# Nanobody swaps against a Carnobacterium Tubby C 2 family protein

Target, a Tubby C 2 family protein from Carnobacterium (possibly one domain of it): MIHIYMKEQYVARKERIIIKDEAGKDIYLITGKWGNVGDGLYLYKIDGTLVAEVKQTKLSLMPKFDIYLSGKKVCSVSKYPGIHNPYFRVSRIHWIISGDFANHHYKILHLTKTVMTMDKVYLASGDFYALSIKREQDLPLCVCLAVILDHWVIPRAPAKDGPLNLPAY

Starting nanobody, numbered sequentially along the chain: EVQLVESGGGLVQAGGSLRLSCVASGITVSDDVIAWYRQPPGNERDWVATIIDDSTYYADSVKGRFTVSRDNAKNTLYLQMNSLEPEDTATYYCWDIENRIWGQGTLVTVSS

Predicted starting complex, target first:
């Protein structure tokens, strides 16, 4: 079980997201832009090595994204309507993403097995999304999926009083 | 349009110091993620250091000896290299990660 952290971001002209490990060490940089067909996000190691690309291929209420690892397309991600919440399907590897996105909690599943769980956490240095990933080999793909969902579930205004903002006492 | 130009390379004896410069045009150096790489003769390019905002990151082989800094007024990134060793001999490049632009490089030779 691997635990990594993605700082809650604000909307900006250029997206820049830092991923941290459990020791607080920066391990990935995500950069790029969002909003148009052909726009993309790029996942880099801190040394500048490109690990993954995420390309948006459909703009709509049901968006679609292609994910590339090491220059090869490995899957597509599509949003679907659900009874209470939307869900996402990851092609070729048959992962399903579901949960309470408004309350910043979701899971990635393969059949009956959990691939990843995301929860919002409150740390002294700010608010983070904690990613609990079962297998190290899934790490780059899980980070890409988390970034896609971060852009999709995060409100335009800051979420100061969201479901995961608990009073101190 | 975006250009990175390295300078400051040269011949230096082991134990010496050298400061490399990377002058940027077409971008603002404080807004981008920029890395230093080096290519030893006959070898592949190796990562040296990265600066992201105010955070700096170093390869284990140079940690404690090399320091990255910026001069925003000159739109310039610096690599201060101390306690140089013959294995530090390489052509040094700066690389803008987000624009994917390499500089032309500056040769550093460390003699024993």
């Amino acid at each position: 079980m691997i635990h990594i952290y993605m700082k809650e971001q604000y909307v900006a002209r250029k997206e820049r997201i830092i991923i941290k490990d459990e020791a607080g060490k920066d391990i990935y940089l995500i950069t790029g832009k969002w909003g148009n067909v052909g726009d993309g996000l790029y996942l880099y190691k801190i040394d500048g090595t490109l690990v993954a690309e995420v390309k948006q291929t459909k703009l709509s209420l049901m968006p679609k994204f292609d994910i590339y690892l090491s220059g090869k397309k490995v899957c597509s991600v599509s949003k679907y309507p659900g009874i209470h919440n939307p869900y996402f399907r990851v092609s070729r590897i048959h992962w399903i993403i579901s949960g309470d996105f408004a309350n910043h909690h979701y899971k990635i599943l393969h059949l009956t097995k959990t691939v990843m769980t995301m929860d919002k956490v409150y740390l002294a240095s700010g608010d983070f999304y904690a990613l609990s990933i079962k297998r190290e080999q899934d790490l780059p793909l899980c980070v890409c999926l988390a970034v896609i969902l971060d852009h999709w579930v995060i409100p335009r205004a800051p979420a100061k009083d969201g479901p995961l903002n608990l009073p101190a006492y | 349009e975006v250009q990175l130009v390295e300078s400051g390379g040269g011949l230096v004896q082991a134990g010496g110091s050298l400061r490399l410069s990377c002058v940027a045009s077409g971008i603002t150096v404080s807004d981008d993620v920029i890395a230093w790489y080096r290519q030893p003769p006959g070898n592949e390019r190796d990562w040296v250091a990265t600066i992201i905002d105010d955070s700096t990151y170093y390869a284990d082989s140079v940690k404690g000896r090399f320091t990255v800094s910026r001069d925003n007024a000159k739109n310039t990134l610096y690599l201060q290299m101390n306690s140089l060793e013959p294995e530090d001999t390489a052509t040094y490049y700066c690389w803008d990660i987000e624009n994917r632009i390499w500089g032309q490089g500056t040769l550093v030779t460390v003699s024993s």

None of these binders was made or assayed, so all structures and effects on binding are predictions.

## Thr50Asp, Ile52Gly, Ile97Pro and Arg100Phe

In the binder's CDR2, Thr50 hydrogen-bonded to the backbone of target Ile46, and Ile52 lay against target Ile18. In CDR3, Ile97 rested on target Tyr44 and Gly48, while Arg100 grazed target Tyr42 and Tyr44. Swapping all four was predicted to diminish binding sharply. No reliable pose emerged, perhaps because a hydrogen bond and hydrophobic contacts were disturbed together.

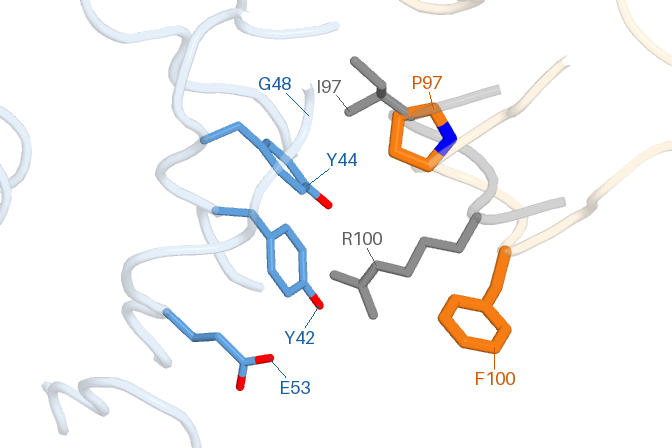
Ile97Pro and Arg100Phe, overlaid on the earlier pose near target Tyr42, Tyr44 and Gly48, with old side chains gray, new ones orange and target residues blue. The close-ups each come from a single predicted structure, whose polar contacts are dashed; only those that persist from model to model count as bonds in the text.

## Thr50Glu and Arg100Gln

This step replaced the binder's hydrogen-bonding Thr50 and its lightly engaged Arg100. Predicted affinity was far lower than for the starting design, and the binder could not be placed with confidence. Glutamate may be a poor substitute for a short hydroxyl side chain beside the backbone of target Ile46.

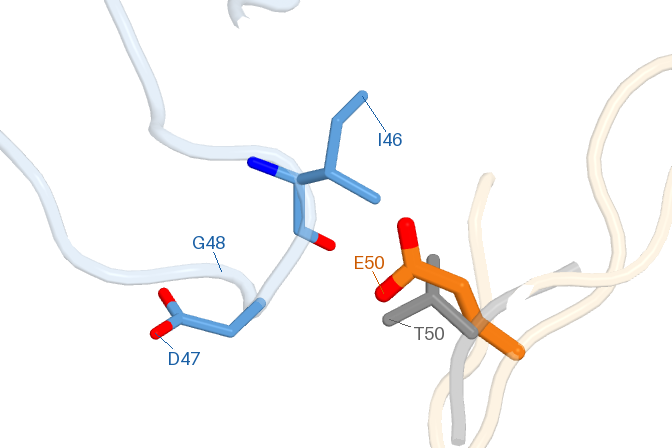
Thr50Glu, overlaid on the earlier pose near target Ile46, Asp47 and Gly48.

## Trp95Thr and Glu98Asp

In CDR3, Trp95 brushed target Gly48, while Glu98 formed a salt bridge with target Arg16 and both touched and hydrogen-bonded to target Thr31. The swaps lowered predicted affinity. Thr95 made no stable contact, and Asp98 kept the bridge but lost target Thr31, probably for lack of reach. Binder Asp53 also lost its bridge to target Arg16, and binder Ile97 left target Gly48.

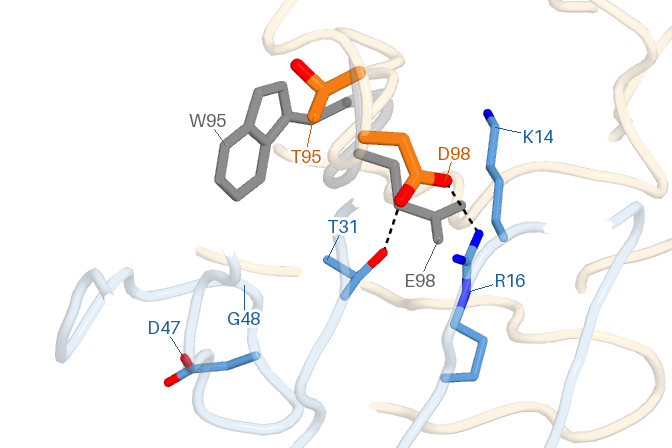
Glu98Asp and Trp95Thr, with target Arg16, Thr31 and Gly48.

## Asp32Ser, Thr50Glu, Ile52Val and Tyr57His

The binder's CDR1 Asp32 paired with target Lys14. In CDR2, Thr50 and Ile52 met target Ile46 and Ile18, while Tyr57 hydrogen-bonded to target Asp26 and lay against it and Ile46. Predicted affinity fell steeply. With no dependable pose, the cause was unclear, though Thr50Glu was again present.

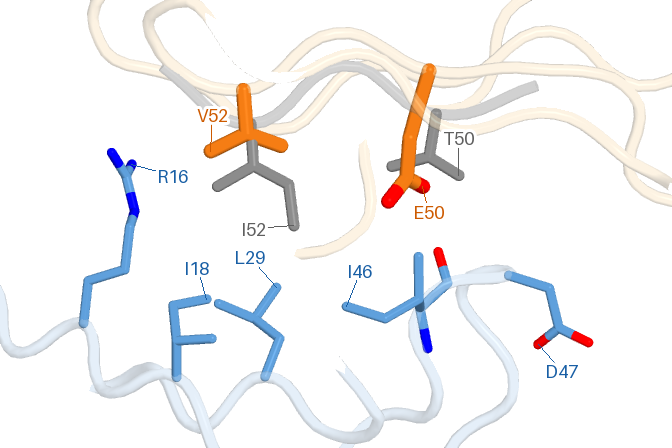
Ile52Val and Thr50Glu, overlaid on the earlier pose near target Ile18, Leu29 and Ile46.

## Thr28Ile, Asp32Glu, Ile52Leu and Arg100Gln

Binder Thr28, in CDR1, had no lasting contact; Asp32, Ile52 and Arg100 met target Lys14, Ile18 and Tyr42/Tyr44, respectively. Predicted affinity was about unchanged, so the starting design stayed.

Ile28 remained unengaged, Glu32 kept the salt bridge, Leu52 touched target Ile18 and Asp26, and Gln100 hydrogen-bonded to target Tyr44. Binder Asp53 lost its bridge to target Arg16, possibly offsetting the gains. Tolerance of Arg100Gln here pointed to Thr50Glu as the problem in their earlier pairing.

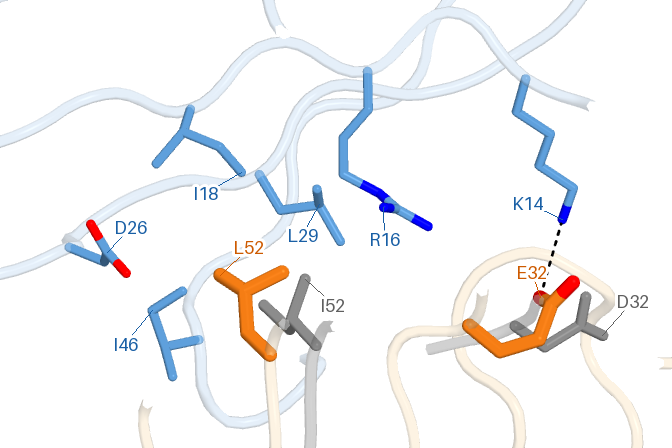
Ile52Leu and Asp32Glu, with target Lys14, Ile18 and Asp26.

## Trp95Thr and Arg100Met

Both CDR3 residues made only glancing contacts, Trp95 with target Gly48 and Arg100 with target Tyr42 and Tyr44. The swaps left predicted affinity essentially level and were not kept. Thr95 had no regular partner, and Met100 skimmed target Tyr44. Little seemed to depend on either original side chain, which implicated Glu98Asp in the earlier loss with Trp95Thr.

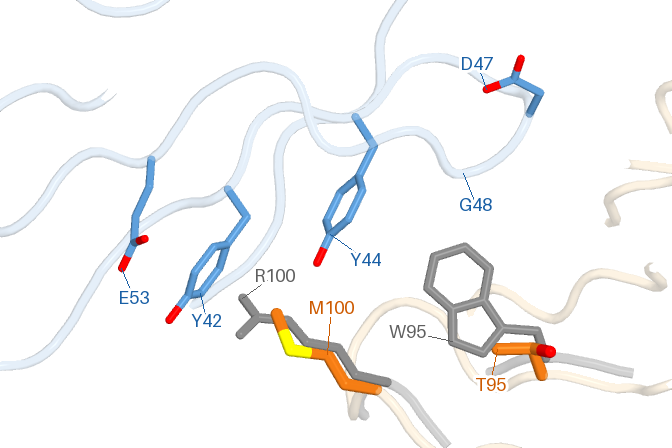
Arg100Met and Trp95Thr, with target Tyr42, Tyr44 and Gly48.

## Ile52Val, Tyr57Arg, Glu98Val and Arg100Pro

Binder Ile52 touched target Ile18, Tyr57 met target Asp26 and Ile46, Glu98 engaged target Arg16 and Thr31, and Arg100 grazed target Tyr42 and Tyr44. This set was predicted to diminish binding greatly, and gave no credible pose. Valine cannot reproduce glutamate's polar bonds, but any of the swaps could have contributed.

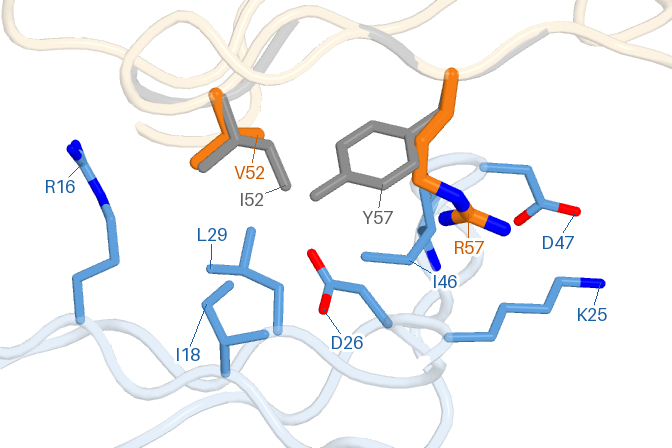
Tyr57Arg and Ile52Val, overlaid on the earlier pose near target Ile18, Asp26 and Ile46.

## Ile34Leu and Asp53Ser

Binder Ile34, in CDR1, had no consistent contact, while CDR2 Asp53 formed a salt bridge with target Arg16. The pair was predicted to boost binding, and the variant became the best design so far. Leu34 stayed clear of the target, and Ser53 settled against target Val11. A small neutral residue may suit that hydrophobic neighbor, especially with binder Glu98 still pairing with target Arg16, though neither swap was tried alone.

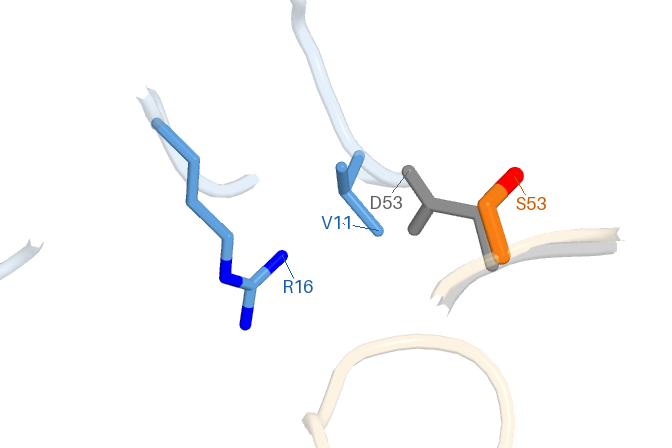
Asp53Ser, with target Val11 and Arg16.

## Ser30Tyr and Glu98Leu

In the best design so far, CDR1 Ser30 had no fixed partner, while Glu98 lay against target Arg16 and Thr31 and bonded to both. Predicted affinity was much lower after the swaps, and the pose was uncertain. Leucine offers neither charge nor a hydrogen-bonding group, a likely cause, although the bulk of Tyr30 could also have mattered.

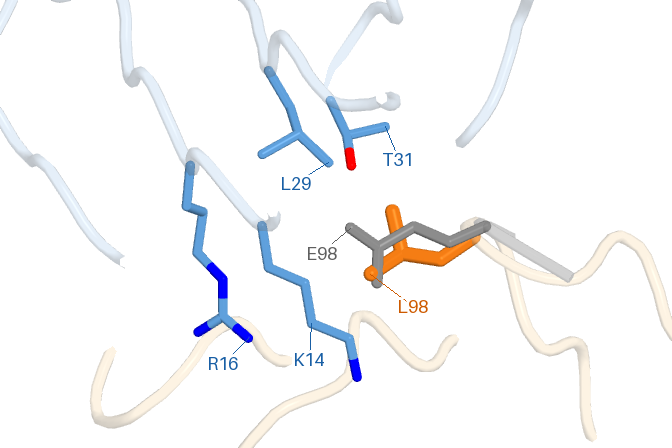
Glu98Leu, with target Arg16, Leu29 and Thr31.

## Asp31Ser and Thr50Ala

Binder Asp31, in CDR1, touched target Ala12 and made a backbone hydrogen bond with target Arg16; Thr50 bonded to the backbone of target Ile46. A large drop in predicted affinity followed, with no trustworthy pose. Alanine lacks threonine's hydroxyl, and serine removed an acid near target Arg13 and Lys14, so either could have been responsible.

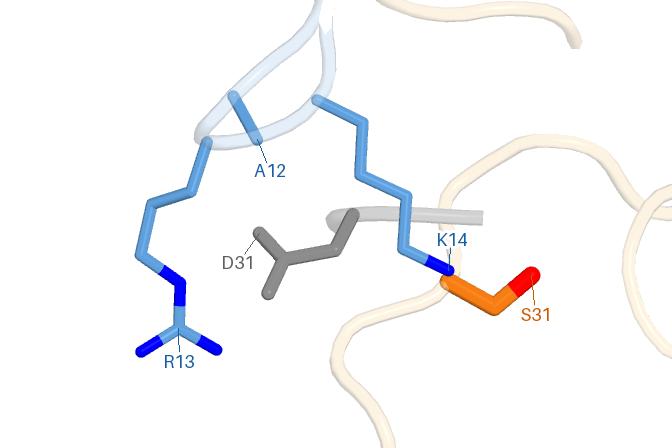
Asp31Ser, overlaid on the earlier pose near target Ala12, Arg13 and Lys14.

## Asp31Trp, Asp32Arg, Val33Glu and Tyr57His

In CDR1, Asp31 met target Ala12 and Arg16, Asp32 paired with target Lys14, and Val33 rested on target Arg16 and Leu29. Binder Tyr57 engaged target Asp26 and Ile46. The swaps were predicted to diminish binding heavily.

Trp31 touched target Val11 but lost the backbone bond, and Arg32 put positive charge beside target Lys14. Glu33 kept its packing and bridged to target Arg16, while binder Glu98 switched to target Lys14. His57 still packed but lost its hydrogen bond. Repulsion and lost bonds probably outweighed the gains, which included binder Ile52 touching target Ile46 and binder Ser55 bonding to target Asp26.

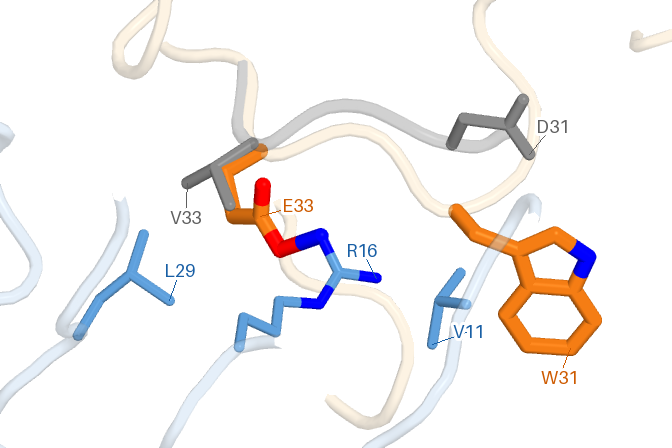
Asp31Trp and Val33Glu, with the old binder overlaid on the new pose near target Val11, Arg16 and Leu29.

## Ser30Asp, Val33Ile, Thr50Arg and Arg100Ser

Binder Ser30 was unengaged, Val33 touched target Arg16 and Leu29, and Thr50 bonded to target Ile46. Arg100 now lay on target Tyr42 and hydrogen-bonded to Tyr44. Predicted affinity was far lower, and no convincing pose appeared. A long arginine may not fit in threonine's place, though its effect was not isolated.

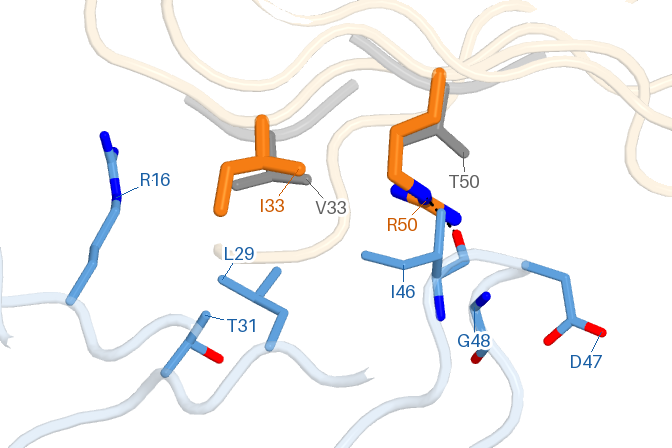
Val33Ile and Thr50Arg, with target Arg16, Leu29 and Ile46.

## Asp31Ile and Glu98Trp

Both binder acids engaged target Arg16, Asp31 through a backbone hydrogen bond and Glu98 through a salt bridge; they also touched target Ala12 and Thr31, respectively. The swaps cut predicted affinity drastically and left the pose unresolved. Hydrophobic replacements probably matched this positively charged stretch poorly.

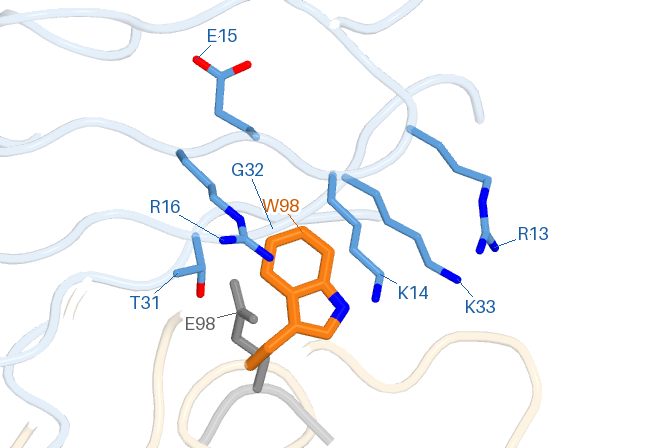
Glu98Trp, with target Lys14, Arg16 and Thr31.

## Thr50Tyr and Tyr57Asp

Binder Thr50 and Tyr57 both contacted target Ile46, and Tyr57 also bonded to target Asp26. Their replacement was predicted to diminish binding severely, and no firm pose was found. Tyrosine may hold its hydroxyl too far out to mimic threonine, while Asp57 removed a ring and would bring acid near target Asp26.

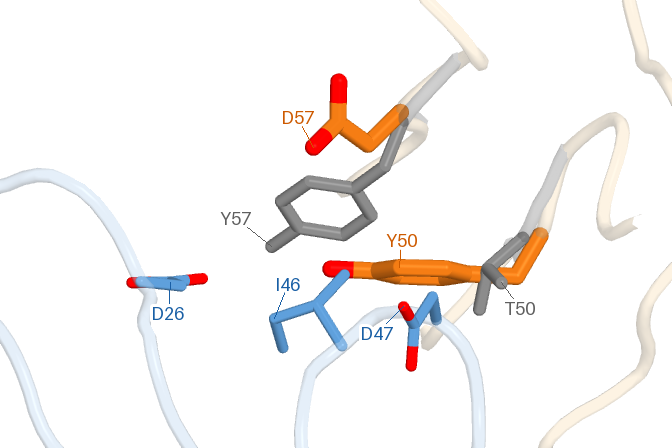
Thr50Tyr and Tyr57Asp, overlaid on the earlier pose near target Asp26, Ile46 and Asp47.

## Asp31Arg and Tyr57Pro

Binder Asp31 met target Ala12 and Arg16, and Tyr57 spanned target Asp26 and Ile46. Predicted affinity was lower with these swaps. Arg31 kept the old contacts but brought like charge near target Arg13, and Pro57 retained only target Ile46. These costs apparently exceeded the benefit of binder Ser53 bonding to target Gln9 and binder Glu98 bridging to target Lys14.

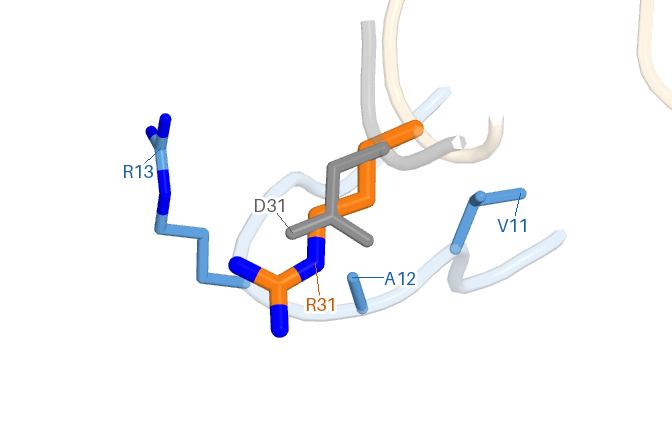
Asp31Arg, with target Val11, Ala12 and Arg13.

## Ser53Gly and Arg100His

Binder Ser53 rested on target Val11, while Arg100 touched target Tyr42 and bonded to Tyr44. Predicted affinity was higher, making this the best design so far. Gly53 only skimmed target Val11 and Ala12, His100 both stacked against and hydrogen-bonded to target Tyr44, and binder Trp95 settled onto target Gly48. Closer CDR3 packing or a more flexible CDR2 could explain the gain.

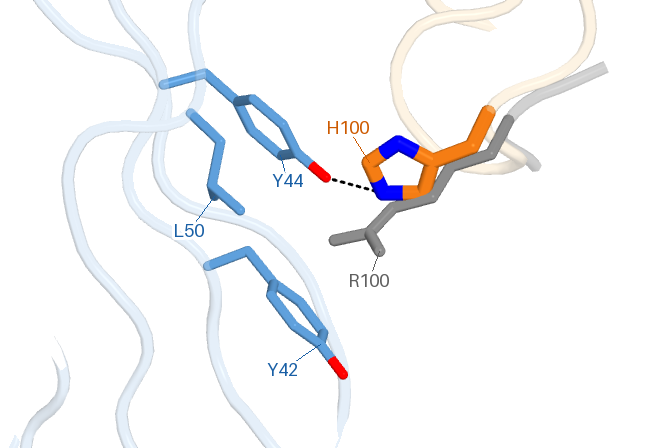
Arg100His, with target Tyr42, Tyr44 and Leu50.

## Thr28Asp, Ser30Glu, Asp32Glu and Ser55Leu

Binder Thr28 and CDR2 Ser55 had no persistent contacts, Ser30 grazed target Ala12, and Asp32 paired with target Lys14. Together the swaps were predicted to boost binding, and all were carried forward.

Asp28 and Glu30 formed salt bridges with target Arg13, which Glu30 also lay against. Leu55 covered target Val11, and binder Ile52 reached target Leu29. The added charge pairing and hydrophobic contact probably outweighed Glu32 losing target Lys14 and binder His100 losing its bond to target Tyr44.

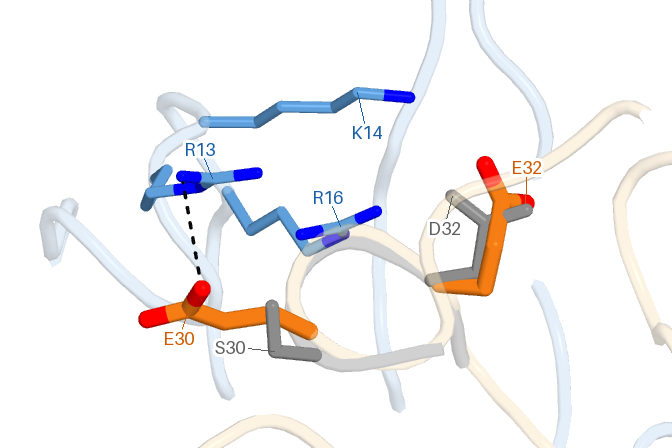
Ser30Glu and Asp32Glu, with target Arg13, Lys14 and Arg16.

## Asp28Trp, Glu32Tyr, Leu55Tyr and Tyr57Met

Binder Asp28 paired with target Arg13, Glu32 was unengaged, Leu55 touched target Val11, and Tyr57 met target Asp26 and Ile46. Predicted affinity was much lower, with no well-defined pose. Losing CDR1 acids and the Tyr57 hydroxyl while adding bulky rings offered several possible causes.

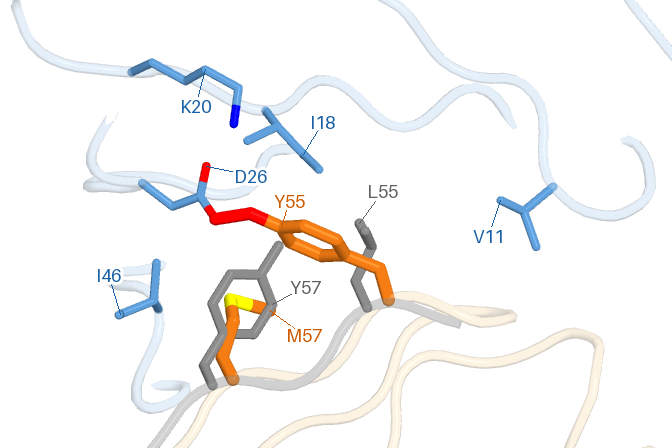
Tyr57Met and Leu55Tyr, with target Val11, Asp26 and Ile46.

## The resulting design

The best design overall carried Thr28Asp, Ser30Glu, Asp32Glu, Ile34Leu, Asp53Gly, Ser55Leu and Arg100His. Its interface was modelled with confidence, and its predicted affinity was far higher than the starting design's.

Sequence: EVQLVESGGGLVQAGGSLRLSCVASGIDVEDEVLAWYRQPPGNERDWVATIIGDLTYYADSVKGRFTVSRDNAKNTLYLQMNSLEPEDTATYYCWDIENHIWGQGTLVTVSS

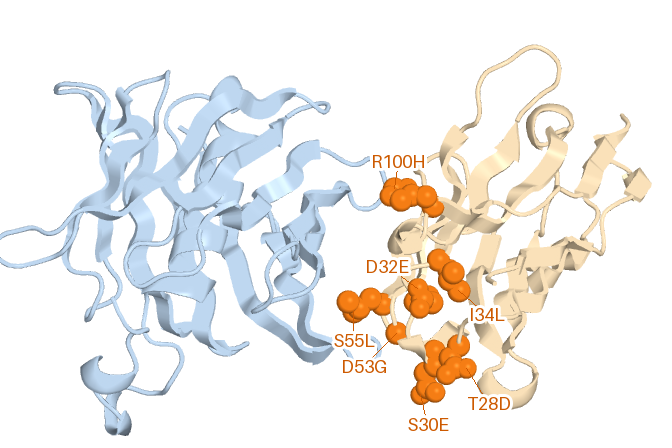
The whole complex, with the target pale blue, the binder pale orange and side chains that differ from the start as orange spheres.

## What the target wants from a binder

The predictions favored acids facing the target's basic stretch: binder Asp28, Glu30 and Asp31 around target Arg13, and binder Glu98 reaching target Arg16 and Thr31. The salt bridges from binder positions 32 and 53 appeared dispensable.

They also favored the short hydroxyl side chain of binder Thr50 at the backbone of target Ile46, and the ring and hydroxyl of binder Tyr57 across target Ile46 and Asp26. In the framework, Tyr37 bonded to the backbone of target Asp47, and Trp47 lay against target Ile46 and Asp47; neither was varied.

Aliphatic binder residues Val33, Ile52 and Leu55 suited the patch formed by target Val11 and Leu29, while binder Ile97 and Trp95 covered target Tyr44 and Gly48. Binder position 53 did well with small neutral residues, and position 100 accepted several kinds.

The predictions argued against positive charge at binder positions 31 and 32 and against replacing binder Asp31, Thr50, Tyr57 or Glu98. Every variant that did so had lower predicted affinity, although each carried multiple swaps, so the individual costs remained inferences.